Researcher: The target is cyanophycinase from the Microgenomates group, possibly a single domain of it.

Target sequence: MNADIIIGESSGAMIVGEFRPTYQNNKTIVTKGLGILKDTIIEAHYTQRDNHQALRDEMKMSGVEYGIGIDNNTGIIIDTKTYPKKYDVVGSGLVELIKKS

Starting nanobody, numbered sequentially like the target: QVQLQESGGGLVQAGGSLRLSCKASGITVSDYVMTWYRQAPGKERELVALIAGELLIYTVDSVKGRFTISRDNVQNTVYLEMNNLKPEDTAVYYCNAIGEYNLADYWGQGTQVTVSS

Computed backbone of the complex, before any changes:
Amino acid sequence: MNADIIIGESSGAMIVGEFRPTYQNNKTIVTKGLGILKDTIIEAHYTQRDNHQALRDEMKMSGVEYGIGIDNNTGIIIDTKTYPKKYDVVGSGLVELIKKS
Amino acid sequence: QVQLQESGGGLVQAGGSLRLSCKASGITVSDYVMTWYRQAPGKERELVALIAGELLIYTVDSVKGRFTISRDNVQNTVYLEMNNLKPEDTAVYYCNAIGEYNLADYWGQGTQVTVSS
């Protein structure tokens, strides 16, 4: 069985991962997401707010294998059965999928 | 105070259709991750579908192609269009709103869907 999802850049998209960034007391912590994408954390406004280091920090805090950065006006199309091997990008910006080194 | 009110459930024969509605007050549905869950007798509550932001729509494999989630921001309402219903879709269906940046988690009371063979 296959599933297709479209994940846009909205802050709501971040709940789709196994963990999500949560902002508390002027600090970022990681809390549980819905776990639709296993072993994954997602960060929005990736280029526009220069969240490149934030995503890497969040990956370290949560221990996930994969991070996804999604630009404004951009989405990623995923079949959860083939993720992370295959995915498509839609919209005007970039998606960066990062594997833990 | 936040309220989510489901409606549209009922008894339907296999192959039939229902549309569930979740009317929200106290929150704006477009600011939340809006989700449908269901719970069949003797089973754990399971995710069915979600809608968030401008682009995020997800439905689980067991209902893919049969169920469609949608949102009407003017009516502040989320829908679950259920087609080609099967007896295994029989459950109480719950609307849920999840905070995007916090731990807010609001639930409706549920609406019964019963699919007879």
């Amino acid at each position: 069985m296959n599933a297709d999802i479209i994940i846009g850049e909205s802050s709501g998209a971040m709940i789709v991962g196994e963990f999500r960034p949560t902002y508390q007391n002027n600090k970022t912590i990681v809390t549980k997401g819905l776990g639709i994408l296993k072993d994954t954390i997602i960060e929005a406004h990736y280029t526009q707010r220069d969240n490149h280091q934030a995503l890497r920090d969040e990956m370290k805090m949560s221990g996930v294998e994969y991070g996804i950065g999604i630009d404004n006006n951009t989405g990623i199309i995923i079949d959860t059965k083939t993720y992370p091997k295959k995915y498509d990008v839609v919209g005007s910006g970039l998606v960066e999928l990062i594997k833990k080194s | 105070q936040v309220q989510l009110q489901e409606s549209g459930g009922g008894l339907v024969q296999a192959g039939g259709s229902l549309r569930l509605s979740c009317k929200a007050s106290g929150i704006t549905v477009s600011d939340y991750v809006m989700t449908w869950y269901r719970q069949a007798p003797g089973k754990e509550r399971e995710l069915v579908a979600l809608i968030a932001g401008e682009l995020l729509i997800y439905t689980v494999d067991s209902v893919k192609g049969r169920f469609t989630i949608s949102r009407d921001n003017v009516q502040n309402t989320v829908y679950l269009e259920m087609n080609n219903l099967k007896p295994e879709d029989t459950a109480v269906y719950y609307c849920n709103a999840i905070g995007e940046y916090n731990l807010a988690d609001y639930w409706g009371q549920g609406t019964q869907v019963t699919v007879s063979s």

Modeller: Every structure and outcome here is a prediction, with no binder made or tested.

Researcher: The first step gives the binder isoleucine in place of Leu56 in CDR2 and, in CDR3, aspartate in place of Tyr101 and arginine in place of Asn102. Leu56 touches target Val16, Tyr101 meets target Ser11, Met14 and Tyr23, and Asn102 makes a backbone hydrogen bond to target Arg20. What happens?

Modeller: The combination is predicted to be strongly deleterious. No reliable binding pose emerges, so the cause is unclear.

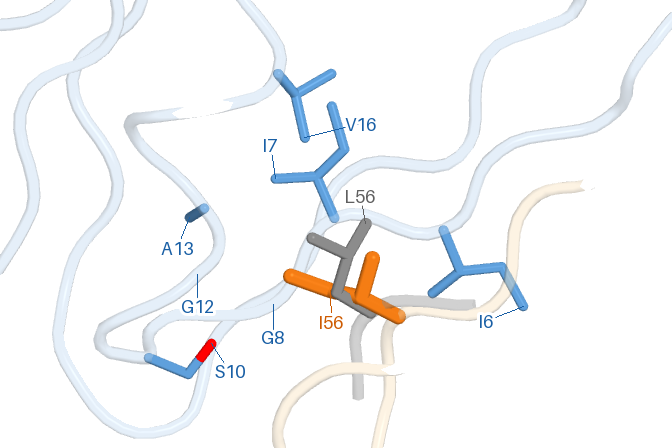
Isoleucine in place of Leu56 near target Gly12 and Val16, with old side chains gray, new ones orange and target residues blue. Here and below, any dashes link polar atoms that lie close in one sampled model; some don't hold up in repeat predictions, and the text doesn't count them.

Researcher: What about tyrosine in place of Gly53, which grazes target Ser10, and tryptophan in place of Gly99, whose backbone bonds to target Arg20?

Modeller: That comes out far behind in the prediction, with its placement uncertain. Either glycine site may lack room for a ring.

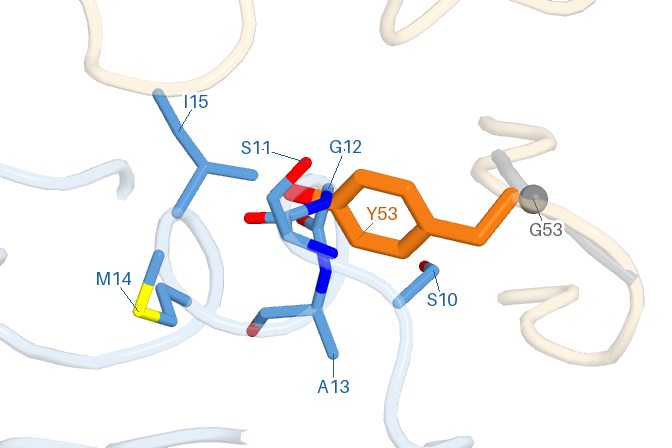
Tyrosine in place of Gly53, overlaid on the baseline pose near target Ser10 and Ser11.

Researcher: Next is isoleucine in place of Ala52, which rests on target Gly12, with phenylalanine in place of Leu103, which brushes target Thr31.

Modeller: The pair is predicted to be deleterious and gives no trustworthy pose. Both add bulk, so crowding is possible.

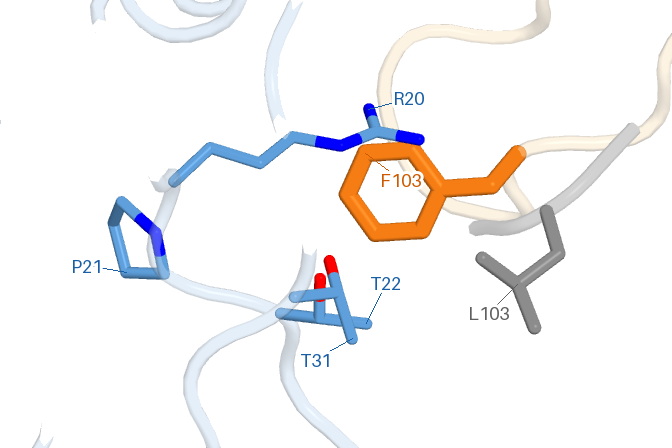
Phenylalanine in place of Leu103, overlaid on the baseline pose near target Thr22 and Thr31.

Researcher: Now asparagine in place of Leu55, valine in place of Ile98 and glutamate in place of Tyr101. Leu55 contacts target Gly8, Ile98 skims target Ile15, Arg20 and Leu34, and Tyr101 meets target Ser11, Met14 and Tyr23.

Modeller: Together they fall far behind in the prediction. The complex is too uncertain to blame any one mutation.

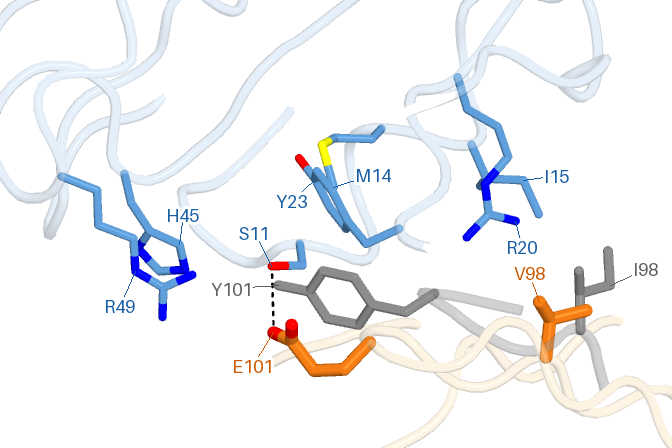
Glutamate in place of Tyr101 and valine in place of Ile98, near target Ser11, Ile15 and Arg49.

Researcher: How does asparagine in place of Val33 fare? That CDR1 valine lies against target Gly12 and Ile15.

Modeller: It is predicted to be beneficial and becomes the baseline. Asn33 keeps the Ile15 contact, while binder Leu50 gains packing against target Ile15 and Leu34. Removing valine's branch may let this hydrophobic patch settle closer.

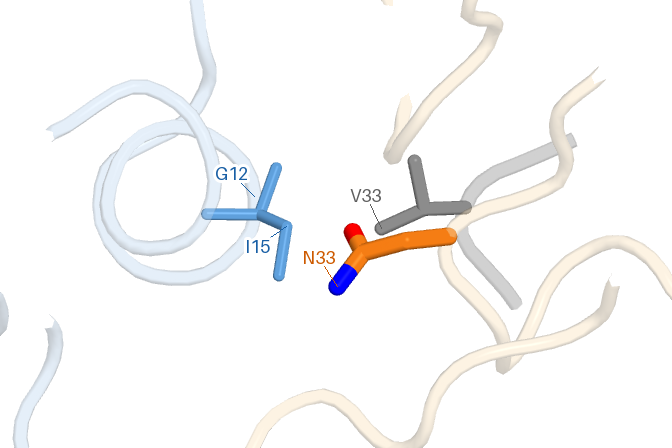
Asparagine in place of Val33, beside target Gly12 and Ile15.

Researcher: And glycine in place of Leu56, now in light contact with target Ile6, Ile7, Gly12, Ala13 and Val16?

Modeller: This is predicted to be highly deleterious, leaving no dependable pose. Leucine may fill a nonpolar space, and glycine could also loosen CDR2.

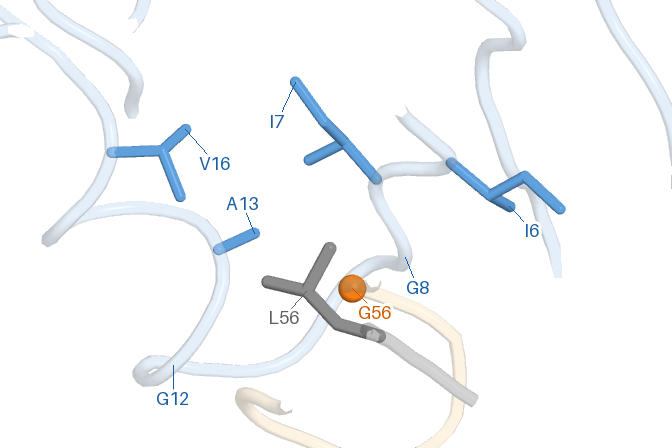
Glycine in place of Leu56, near target Ile6, Ile7 and Val16.

Researcher: What of glutamine in place of Leu103, currently against target Thr22 and Gln24?

Modeller: It is predicted to be neutral, so the baseline stays. Gln103 contacts target Thr31 instead, suggesting this spot does not need a hydrophobic side chain.

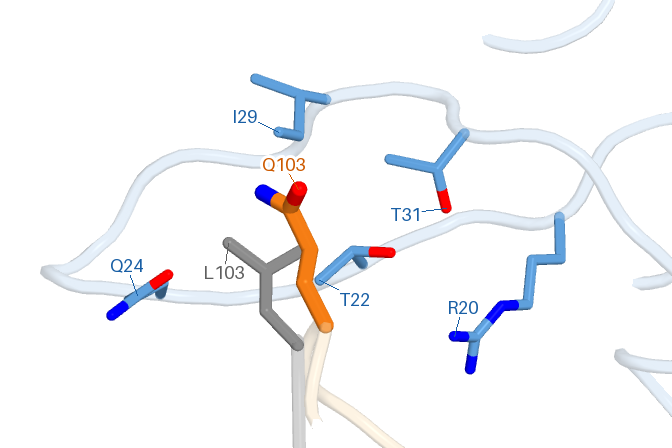
Glutamine in place of Leu103, near target Thr22, Gln24 and Thr31.

Researcher: Then comes threonine in place of Leu50, the CDR2 residue covering target Ile15 and Leu34.

Modeller: It comes out behind in the prediction. Thr50 reaches Leu34 but not Ile15, and framework Leu47 loses target Ile36, although binder Leu55 picks up target Ile6. Threonine is probably too short and polar for this patch.

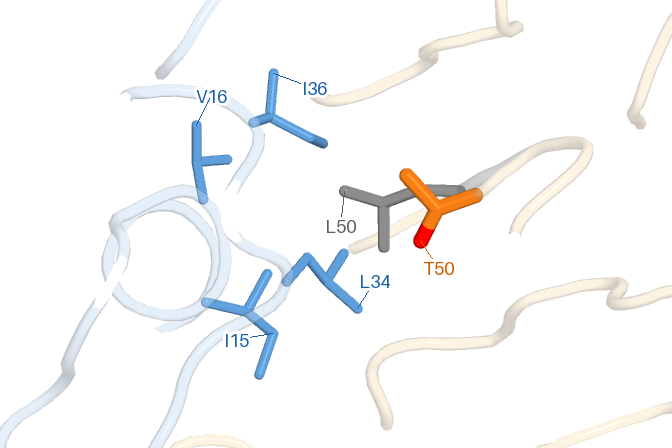
Threonine in place of Leu50, near target Ile15, Leu34 and Ile36.

Researcher: Consider tyrosine in place of Leu55, histidine in place of Gly99 and phenylalanine in place of Tyr101. Leu55 has no persistent contact, Gly99 bonds to target Arg20, and Tyr101 touches target Ser11, Met14 and Tyr23, with a backbone bond to the last.

Modeller: The set is predicted to be strongly deleterious, with no clear docking arrangement. A ring at 99 is again a suspect, but is not isolated.

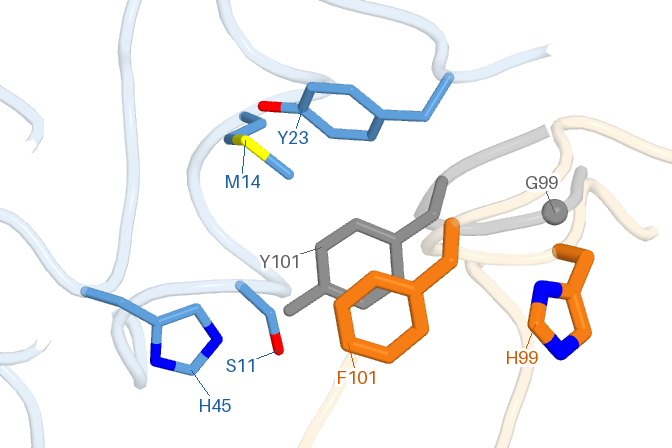
Phenylalanine in place of Tyr101 and histidine in place of Gly99, overlaid on the baseline pose near target Met14 and Tyr23.

Researcher: What about methionine in place of Leu56 and asparagine in place of Tyr58? The leucine still sits loosely by target Ile6, Ile7 and Val16, and the tyrosine leans on target Asp4 and Ile36.

Modeller: They land behind in the prediction. Met56 packs against target Ile6, Ile7, Ala13 and Val16, while Asn58 touches target Ile5 and bonds to the Ile6 backbone. The framework also gains contacts at the target's N-terminus. Those gains may not offset losing the ring against Ile36 and binder Tyr101's packing with target Tyr23.

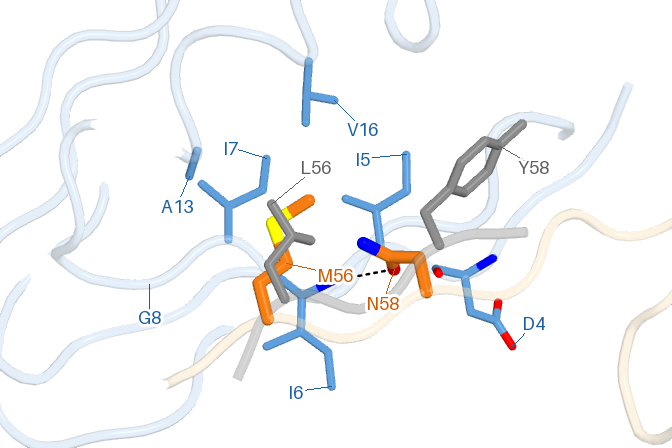
Methionine in place of Leu56 and asparagine in place of Tyr58, near target Ile5, Ile6 and Val16.

Researcher: And leucine in place of Ala52, which sits against target Gly12?

Modeller: Alone, it is predicted to be severely deleterious, and no convincing pose forms. The binder probably approaches the target helix too closely here to fit a large side chain.

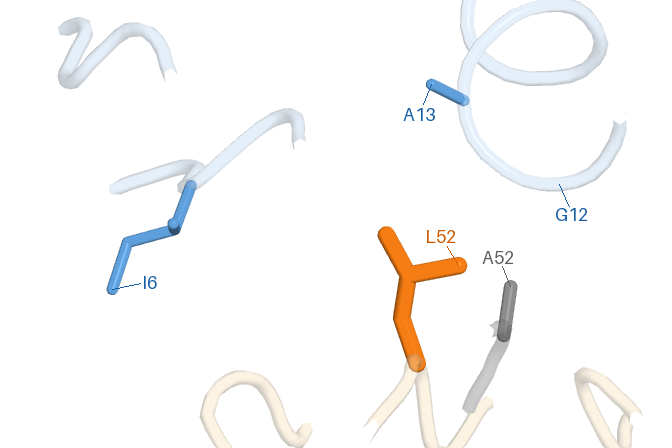
Leucine in place of Ala52, near target Gly12 and Ala13.

Researcher: How about lysine in place of Tyr58, the ring against target Asp4 and Ile36?

Modeller: Lysine finishes far behind in the prediction. It only grazes target Asp4 and Ile5, forming no salt bridge, and binder Leu50 loses target Ile15. A flexible charged chain seems a poor substitute for a ring on Ile36.

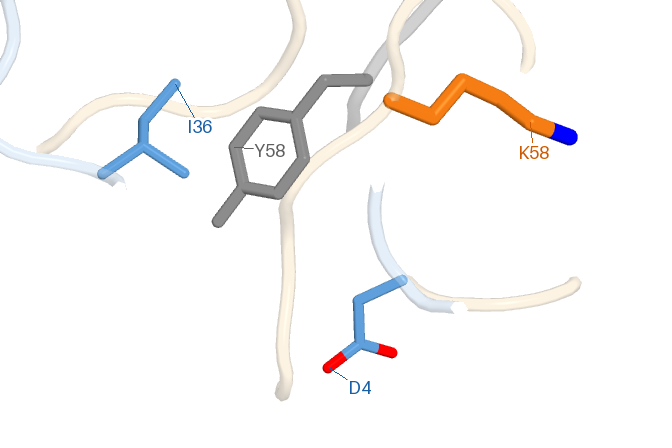
Lysine in place of Tyr58, near target Asp4 and Ile36.

Researcher: This step has glycine in place of Ala52, glutamate in place of Tyr101 and alanine in place of Leu103. On the target, Ala52 touches Gly12, Tyr101 meets Ser11, Met14 and Tyr23, and Leu103 contacts Thr22 and Gln24.

Modeller: The trio comes out ahead in the prediction and forms the new baseline. Glu101 makes a salt bridge with target Arg49 and hydrogen bonds to target Ser11 and His45, keeping the Met14 contact and the backbone bond to Tyr23. Gly52 and Ala103 make little contact. Binder Asn33 gains a bond to the target Gly12 backbone, though binder Glu100 loses its bond to Ser11 and binder Glu54 nears the like-charged target Glu9. Glutamate suits its polar, positive surroundings, but cannot take sole credit, and it fared badly with different accompanying mutations earlier.

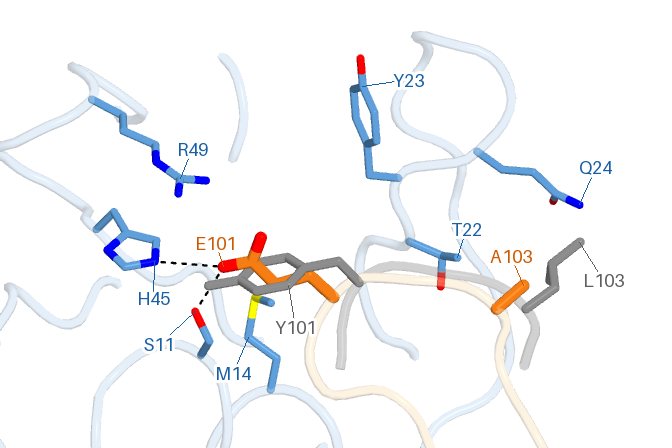
Glutamate in place of Tyr101 and alanine in place of Leu103, near target Ser11, Gln24, His45 and Arg49.

Researcher: Next, phenylalanine in place of Tyr58, which touches target Ile36, and aspartate in place of Gly99, still bonded to target Arg20.

Modeller: These are predicted to be very deleterious, with the pose unresolved. Every replacement of Gly99 has accompanied a large drop, hinting at tight space or a special backbone shape, though none comes alone.

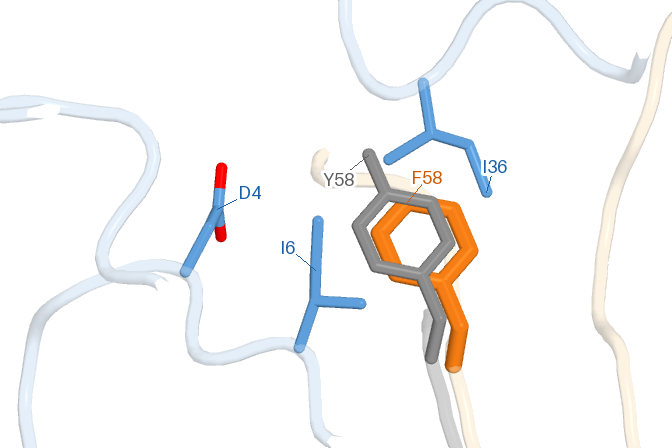
Phenylalanine in place of Tyr58, near target Asp4 and Ile36.

Researcher: What about histidine in place of Tyr58, on target Ile36, with aspartate in place of Asn102, whose backbone bonds to target Arg20?

Modeller: The pair is predicted to be beneficial, and both join the baseline. His58 retains Ile36 and hydrogen-bonds to target Asp4, while Asp102 keeps the backbone bond. Binder Glu100 regains its bond to target Ser11, and binder Glu54 stops pressing on target Glu9, though framework Asp61 loses a salt bridge to target Lys81. A polar ring plausibly serves both Asp4 and Ile36, and an acid may suit Arg20's vicinity, but their shares are unknown.

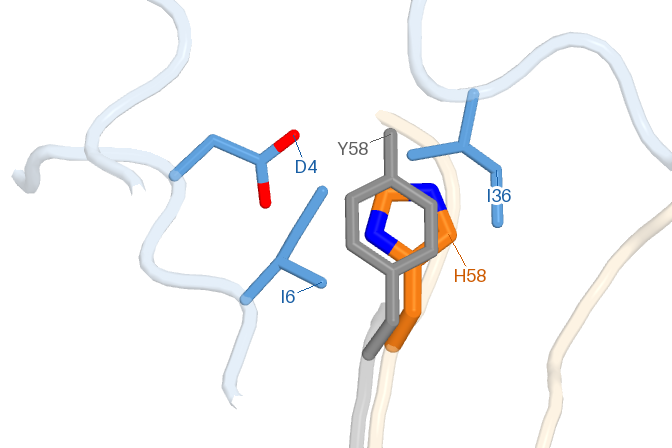
Histidine in place of Tyr58, beside target Asp4 and Ile36.

Researcher: Now threonine in place of Ile57, which brushes target Ile5, and glycine in place of Asp102, bonded to target Arg20.

Modeller: The prediction puts this far behind, without a credible pose. Glycine might make CDR3 too flexible to hold its backbone bonds, though threonine could also contribute.

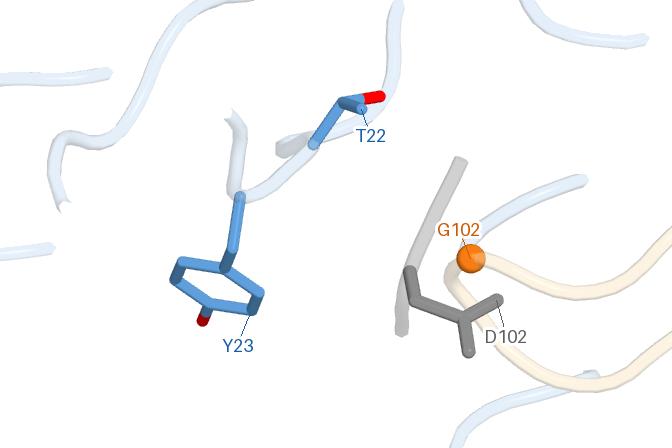
Glycine in place of Asp102, near target Thr22 and Tyr23.

Researcher: And serine in place of Thr35, a CDR1 residue just reaching target Leu34?

Modeller: That is predicted to be deleterious. Ser35 still grazes Leu34, but binder His58 loses its bond to target Asp4. The local contacts do not explain why.

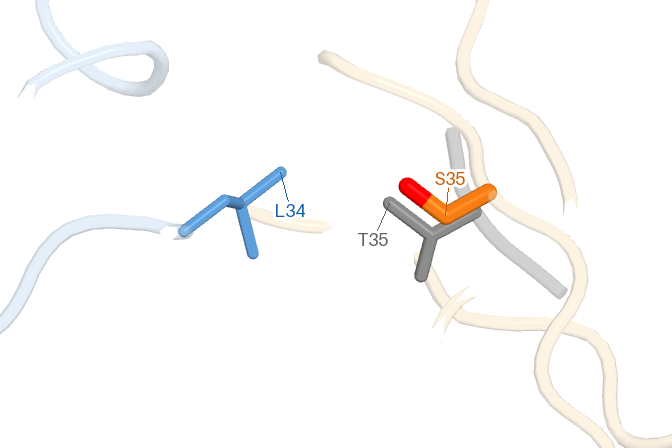
Serine in place of Thr35, near target Leu34.

Researcher: What does aspartate in place of Glu101 do? The glutamate engages target Ser11, Met14, Tyr23, His45 and Arg49.

Modeller: It comes out far behind in the prediction, with no reliable placement. The charge is unchanged, so reach probably matters: aspartate is one methylene shorter and may miss those polar partners.

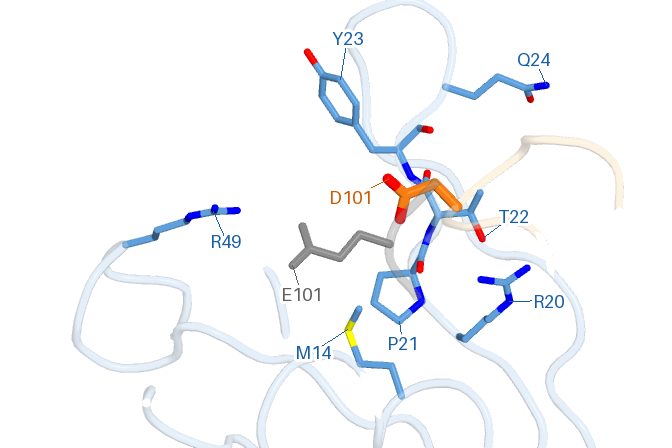
Aspartate in place of Glu101, overlaid on the baseline pose near target Met14, Tyr23 and Arg49.

Researcher: What about isoleucine in place of Leu55, now against target Ile7, and phenylalanine in place of Ile57, which skims target Ile5?

Modeller: They are predicted to be deleterious. Ile55 keeps Ile7, and Phe57 only brushes Ile5 and Ile7. Binder His58 and Glu100 lose their bonds to target Asp4 and Ser11, perhaps because the binder shifts.

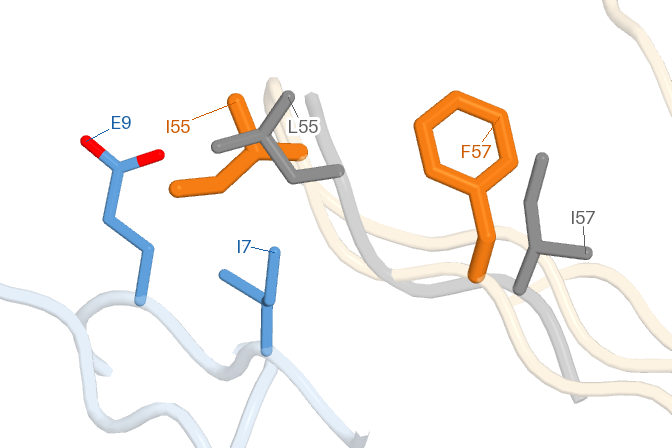
Isoleucine in place of Leu55 and phenylalanine in place of Ile57, near target Ile7 and Glu9.

Researcher: Which design is best overall?

Modeller: The baseline carrying Asn33, Gly52, His58, Glu101, Asp102 and Ala103. It comes out far ahead of the start in the prediction, with a confidently modelled interface.

Final sequence: QVQLQESGGGLVQAGGSLRLSCKASGITVSDYNMTWYRQAPGKERELVALIGGELLIHTVDSVKGRFTISRDNVQNTVYLEMNNLKPEDTAVYYCNAIGEEDAADYWGQGTQVTVSS

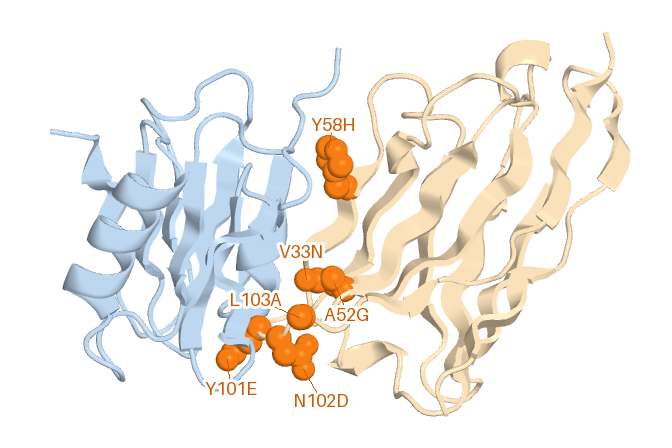
The final complex, with the target pale blue, the binder pale orange and the mutated side chains as orange spheres.

Researcher: What does this target want from a binder?

Modeller: The predictions favor a CDR3 whose backbone bonds to target Arg20 through Gly99 and Asp102, and to target Tyr23 through Glu101. Position 101 does best with an acid long enough to reach target Ser11, His45 and Arg49. Binder Glu100 and Asn33 add hydrogen bonds around target Ser11 and Gly12.

They also favor hydrophobic cover: binder Leu47, Leu50 and Ile98 over target Ile15, Leu34 and Ile36, and binder Leu55 and Leu56 against target Ile7 and Val16. A polar ring at binder position 58 can span target Ile36 and Asp4, with framework Lys64 supplying a salt bridge to Asp4. Binder position 103 seems more permissive.

The predictions argue against bulk at binder position 52, smaller side chains at 35, 50 or 56, lysine at 58 and aspartate at 101. Gly99 is probably best kept, although that evidence comes only from combined mutations.